# An antibody Fv against a KilA-N domain protein

The target is a KilA-N domain-containing protein from Gammaproteobacteria.

Target sequence: MNIIKFDFKGHQVGFNDDGWINATEAASRFGKRPNDWLILPDTVNYINALESTYQKIPYVKTSRARKDRGGGTWIHPKLAVRFARWLSVDFEIWCRAT

The binder's starting heavy and light chains: VH: EVQLVQSGAEVKKPGASVKVSCKASGYIFTYFFIYWVRQAPGQGLEWIGEIDIQEVETNFNEKFKSRATLTVDTSTSTAYLELSSLRSEDTAVYYCARGDEFDYWGQGTLVTVSS VL: DIQMTQSPSSLSASVGDRVTITCKASQNVDDDLAWFQQKPGKAPKGLIRSASKLFSGVPSRFSGSGSGTDFTLTISSLQPEDFATYYCQQNYDDPVTFGQGTKVEIK

The site spans a helical face (N35 to E51), strand residues V60 to T62, and loops carrying the basic R33, R64, R66 and K67. Numbering is sequential along each chain, with no antibody scheme. Every structure and effect here comes from a computed model of the interface, not from measurement. Each step modifies the incumbent, the best design so far.

## CDR-H3 and the neighboring light chain

If heavy-chain E101→R + light-chain F55→M are introduced, binding is predicted to weaken. In the incumbent, E101 forms a salt bridge with target R33, and F55 rests against that arginine. The variant cannot be placed reliably, so repulsion between the two arginines is only a plausible explanation.

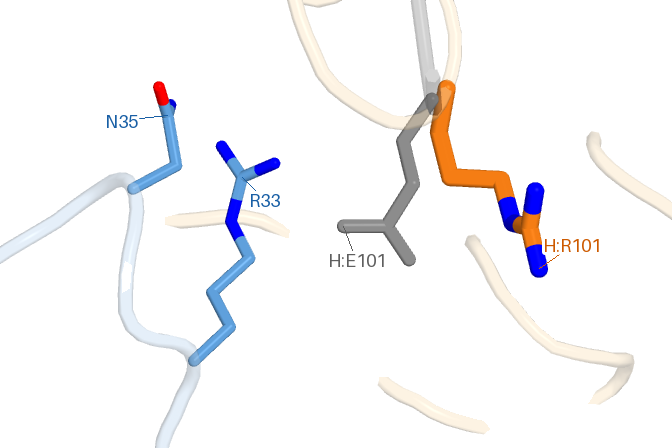
Heavy-chain E101→R near target R33 and N35, with the old side chain gray, the new one orange and target residues blue. Dashes in these pictures mark polar contacts in a single prediction; only those that persist from model to model count as bonds in the text.

Predicted binding strength for light-chain F55→Y + Y92→R seems level with the incumbent's. Position 55 loses steady contact with target R33, and R92 brings a positive charge near target R66. New contacts, including a hydrogen bond from heavy-chain D103 to target N35, may compensate. Neither substitution is kept.

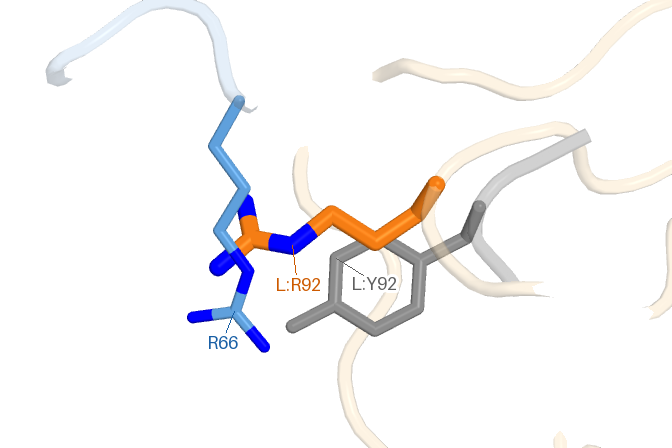
Light-chain Y92→R beside target R66.

On this prediction, heavy-chain R98→S makes binding stronger, and it joins the incumbent. The arginine only grazes target N35 and I39, and serine makes no steady contact. Removing bulk may let the neighbors settle: heavy-chain F32 now reaches I39, and the D100 backbone hydrogen-bonds to N35. The gain comes despite the loss of both light-chain salt bridges to target K67.

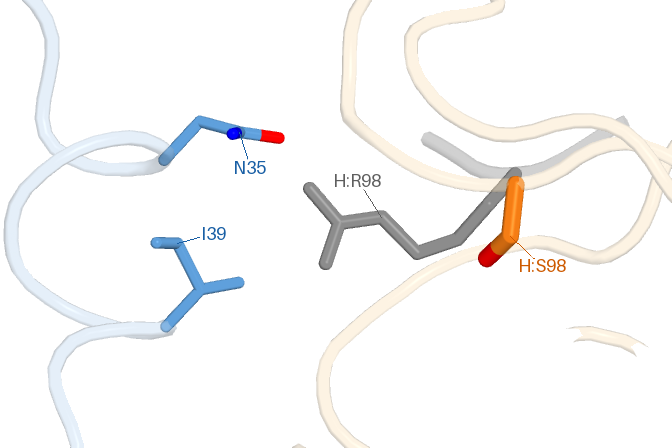
Heavy-chain R98→S near target N35 and I39.

## The helical face and the arginines

For heavy-chain I28→G + E50→K, the call is that predicted binding is down. Glycine gives up the hydrophobic contact with target I47, while lysine replaces a salt bridge to target R64 with a like-charge encounter. Either could be responsible.

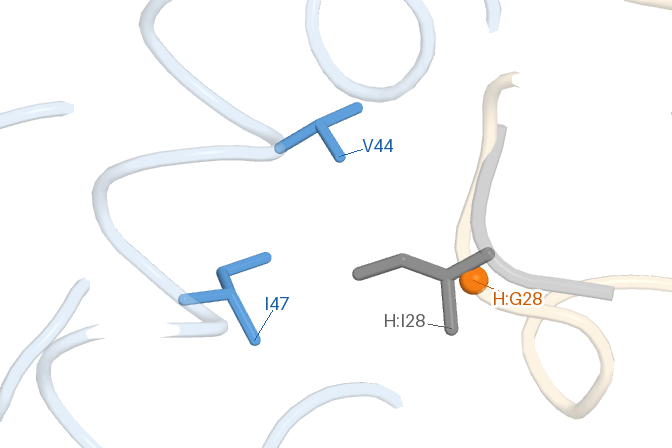
Heavy-chain I28→G near target V44 and I47.

With heavy-chain D103→W + light-chain R49→H, binding is expected to weaken. Tryptophan lies against target R33, N35 and D36 but cannot reproduce the aspartate's salt bridge to R33. Histidine trades a like-charge approach to R33 for a hydrogen bond. That looks helpful, so the lost salt bridge is the likelier cost.

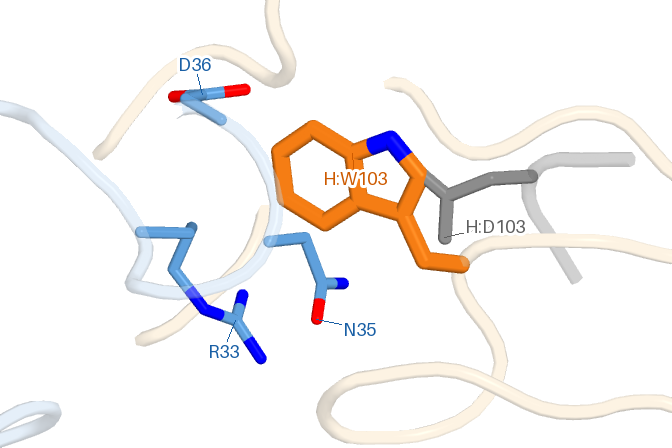
Heavy-chain D103→W among target R33, N35 and D36.

The heavy-chain I28→K + E50→D variant is predicted to bind more strongly, and it becomes the incumbent. Lysine suits a helix that is both hydrophobic and polar: its carbon chain lies along target V44 and I47, while its amine hydrogen-bonds to N48 and pairs with E51. The shorter D50 preserves the salt bridge to target R64. The new contacts point to K28, although the substitutions are not tested separately.

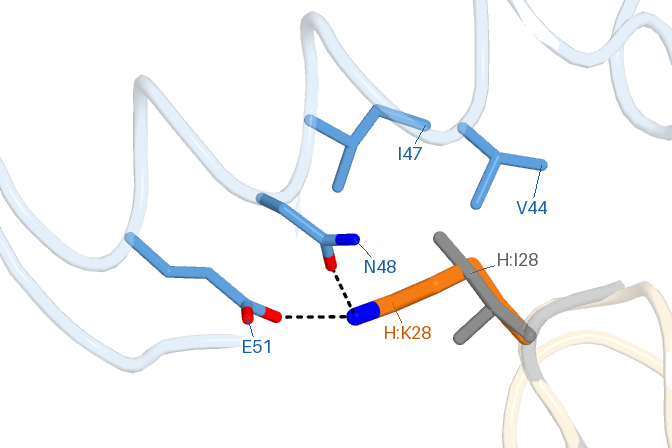
Heavy-chain I28→K with target V44, I47, N48 and E51.

In the model, heavy-chain N59→G + D103→Y make binding much weaker. Position 59 only brushes target R64 in either form. Tyrosine hydrogen-bonds to target R33 and lies against it, but lacks the aspartate's complementary charge. Heavy-chain K28 and Y31 also lose contacts, suggesting a disturbance that spreads across the interface.

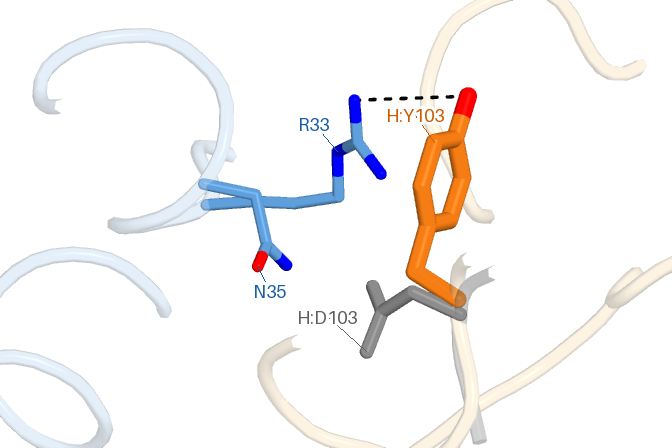
Heavy-chain D103→Y near target R33 and N35, with the old binder laid onto the new pose.

## The aromatic residues and their surroundings

The prediction for heavy-chain F32→N is that binding is sharply down. The phenyl ring covers target N35, L38 and I39, whereas asparagine offers only a hydrogen bond to N35. This lone substitution suggests that a small polar group cannot replace hydrophobic coverage here.

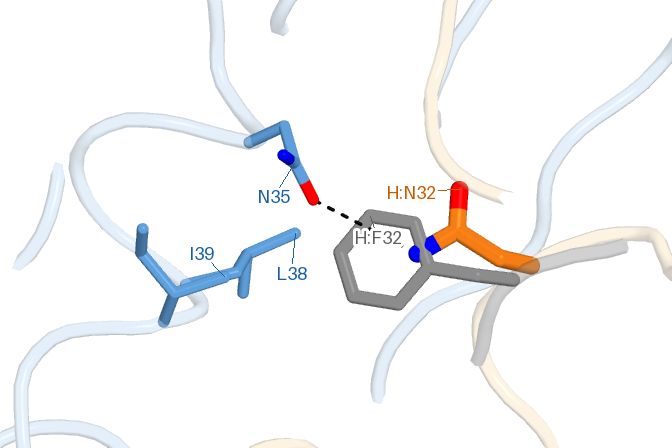
Heavy-chain F32→N facing target N35, L38 and I39.

If light-chain R49→K + F55→W are introduced, binding is predicted to weaken greatly. Lysine keeps the positive charge beside target R33, and tryptophan contacts that arginine more fully than phenylalanine does. Meanwhile heavy-chain F32 loses target I39, and heavy-chain D100 loses its contacts with target N35. The larger ring may be nudging the binder out of position.

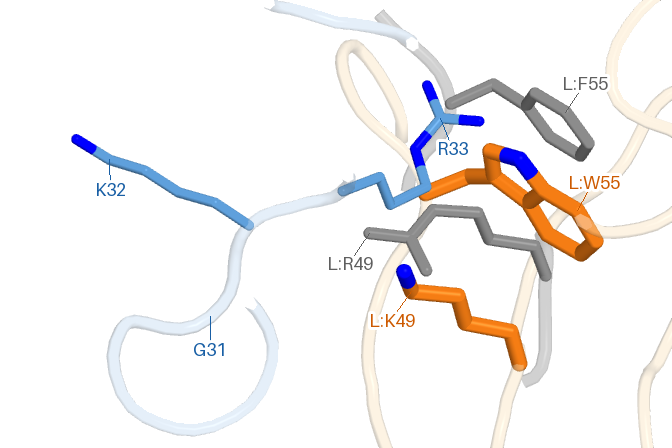
Light-chain R49→K + F55→W beside target G31, K32 and R33.

Modelled binding strength for heavy-chain K28→I + D100→T seems about equal to the incumbent's. Isoleucine retains target I47 but gives up V44, N48 and E51. Threonine hydrogen-bonds to target R33 and N35 and touches T62. A loss and a gain may be cancelling, and the incumbent stays.

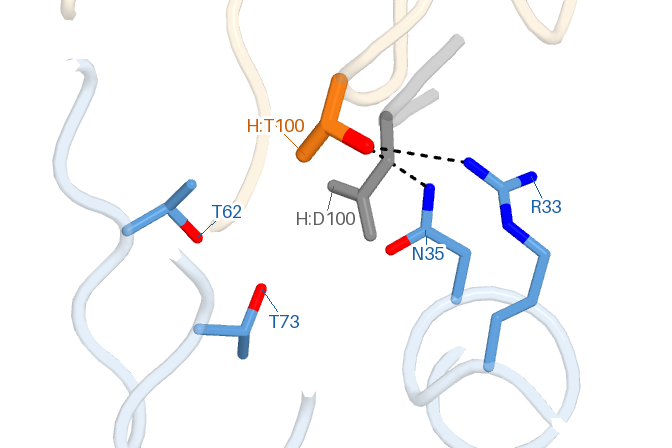
Heavy-chain D100→T among target R33, N35, T62 and T73.

On this prediction, heavy-chain F33→W makes binding weaker. Phenylalanine contacts both target T62 and R64, while tryptophan keeps only R64. The backbone hydrogen bond from light-chain Y92 to target R66 also disappears. The larger ring seems to fit this space less well.

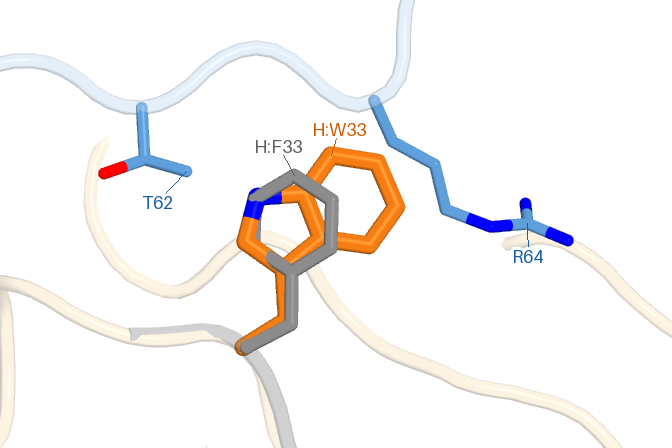
Heavy-chain F33→W beside target T62 and R64.

For heavy-chain Y104→L, predicted binding is down. Tyrosine hydrogen-bonds to target N35 and rests on I39. Leucine holds neither contact, and heavy-chain V2 loses I39 too. Hydrophobicity alone is apparently insufficient without the ring's reach.

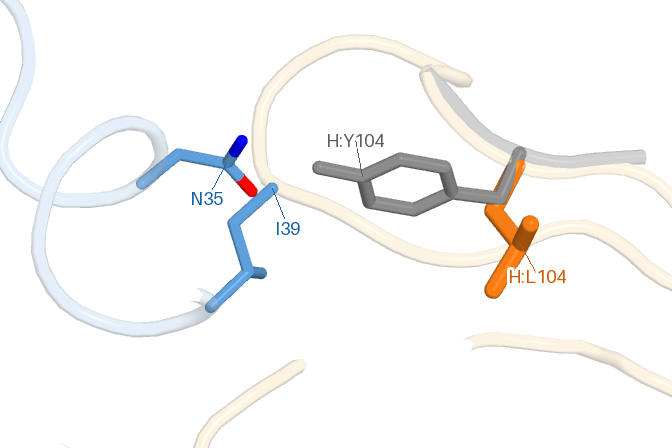
Heavy-chain Y104→L near target N35 and I39.

With heavy-chain Y31→I + D103→R, binding is expected to weaken greatly. Isoleucine keeps target V60 and picks up L38 and T62, but loses I47 and the hydrogen bond to the Y59 backbone. Arginine pairs with target D36, yet puts a positive charge next to R33 where there was a salt bridge. Both changes could contribute.

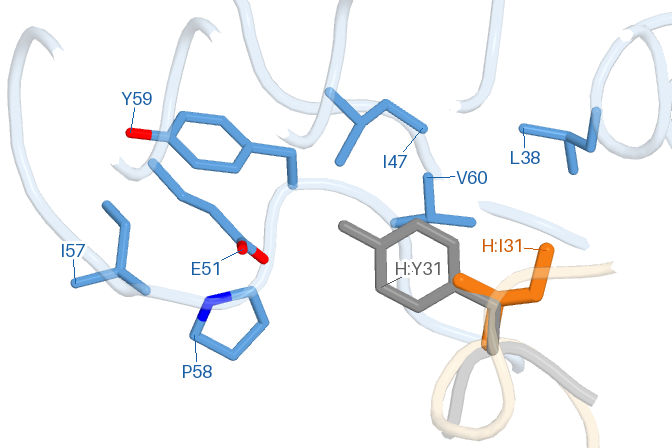
Heavy-chain Y31→I with target L38, I47, E51 and I57 through V60.

## The heavy- and light-chain loops around R33 and N35

The heavy-chain D100→T + light-chain D94→N variant is predicted to bind more strongly, and both substitutions are carried forward. Threonine hydrogen-bonds to target N35 and adds contact with T62, which suits its mix of hydroxyl and methyl groups. Heavy-chain D103 gains a hydrogen bond to N35 as Y104 loses one, and light-chain D31 regains its salt bridge to target K67. Position 94 has no steady contact before or after. A benefit from T100 would fit the earlier tie, but D94→N may act indirectly.

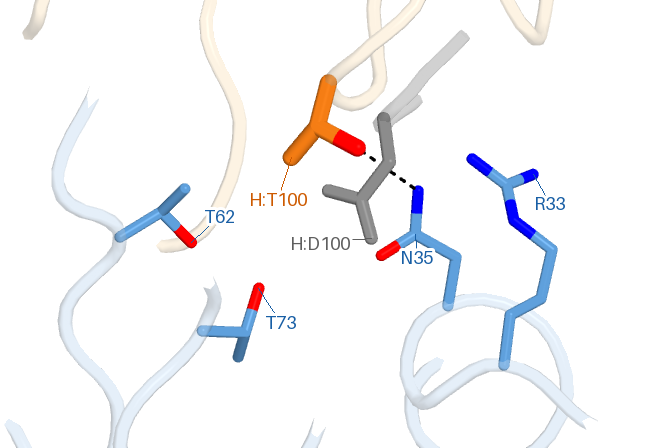
Heavy-chain D100→T with target R33, N35, T62 and T73.

In the model, light-chain F55→I makes binding weaker. Both side chains merely graze target R33, so the contacts do not explain the drop.

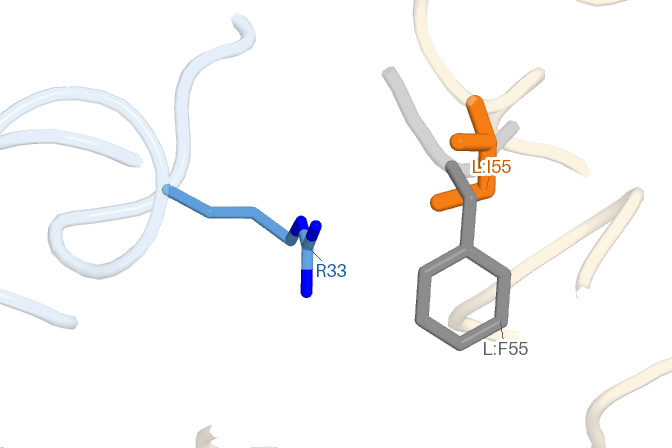
Light-chain F55→I near target R33.

The call for heavy-chain F33→W + D103→Y is that predicted binding is far down. Tryptophan again loses target T62. Tyrosine lies against target R33 but forfeits the salt bridge to it and the hydrogen bond to N35. Heavy-chain E101 loses its own bridge to R33 as well. F33→W is unfavorable alone in an earlier incumbent, and the lost charge pairing probably adds to the cost.

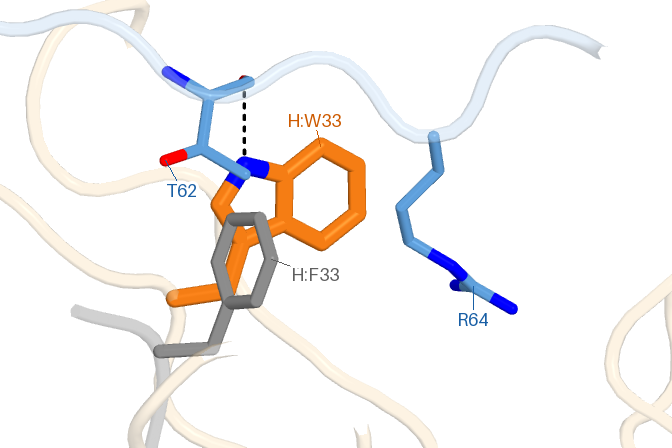
Heavy-chain F33→W near target T62 and R64.

If heavy-chain Y27→D + G99→N are introduced, binding is predicted to weaken greatly. In the incumbent, Y27 lightly touches target I39 and V44, and G99 brushes target N35. The variant has no trustworthy pose, so contacts cannot explain the result. These residues may help shape their loops.

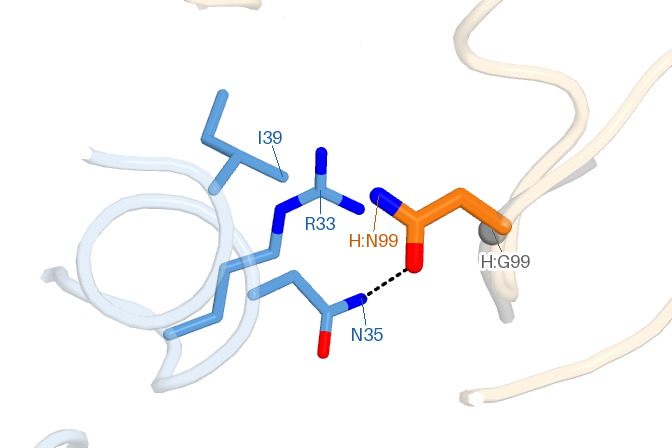
Heavy-chain G99→N near target R33, N35 and I39.

## What the target wants

The best design overall carries heavy-chain I28→K + E50→D + R98→S + D100→T and light-chain D94→N. Its interface is confidently modelled, and its predicted binding is far stronger than that of the starting design.

Final sequences: VH: EVQLVQSGAEVKKPGASVKVSCKASGYKFTYFFIYWVRQAPGQGLEWIGDIDIQEVETNFNEKFKSRATLTVDTSTSTAYLELSSLRSEDTAVYYCASGTEFDYWGQGTLVTVSS VL: DIQMTQSPSSLSASVGDRVTITCKASQNVDDDLAWFQQKPGKAPKGLIRSASKLFSGVPSRFSGSGSGTDFTLTISSLQPEDFATYYCQQNYDNPVTFGQGTKVEIK

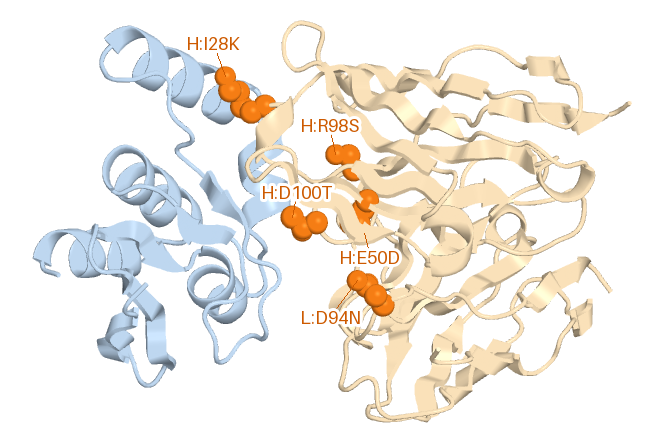
The final complex, with the target pale blue, the binder pale orange and side chains that differ from the start as orange spheres.

The predictions favor an aromatic center on the heavy chain: F32 over target L38 and I39, Y104 on I39, Y31 across I47 and V60, and F33 against T62 and R64. Around it, they favor complementary charges, with heavy-chain E101 and D103 at target R33, an acid at heavy-chain 50 for target R64, and heavy-chain K28 reaching target E51. Near target N35, the preferred designs have a small residue at heavy-chain 98 and threonine at 100.

The predictions argue against asparagine at heavy-chain 32, tryptophan at 33 and leucine at 104, and against isoleucine at light-chain 55. Every variant that replaces heavy-chain D103, or turns E50 or E101 basic, also fares worse, though always alongside a second substitution. The cautious reading is to preserve those acids, since neither a ring nor a positive charge appears to stand in for them.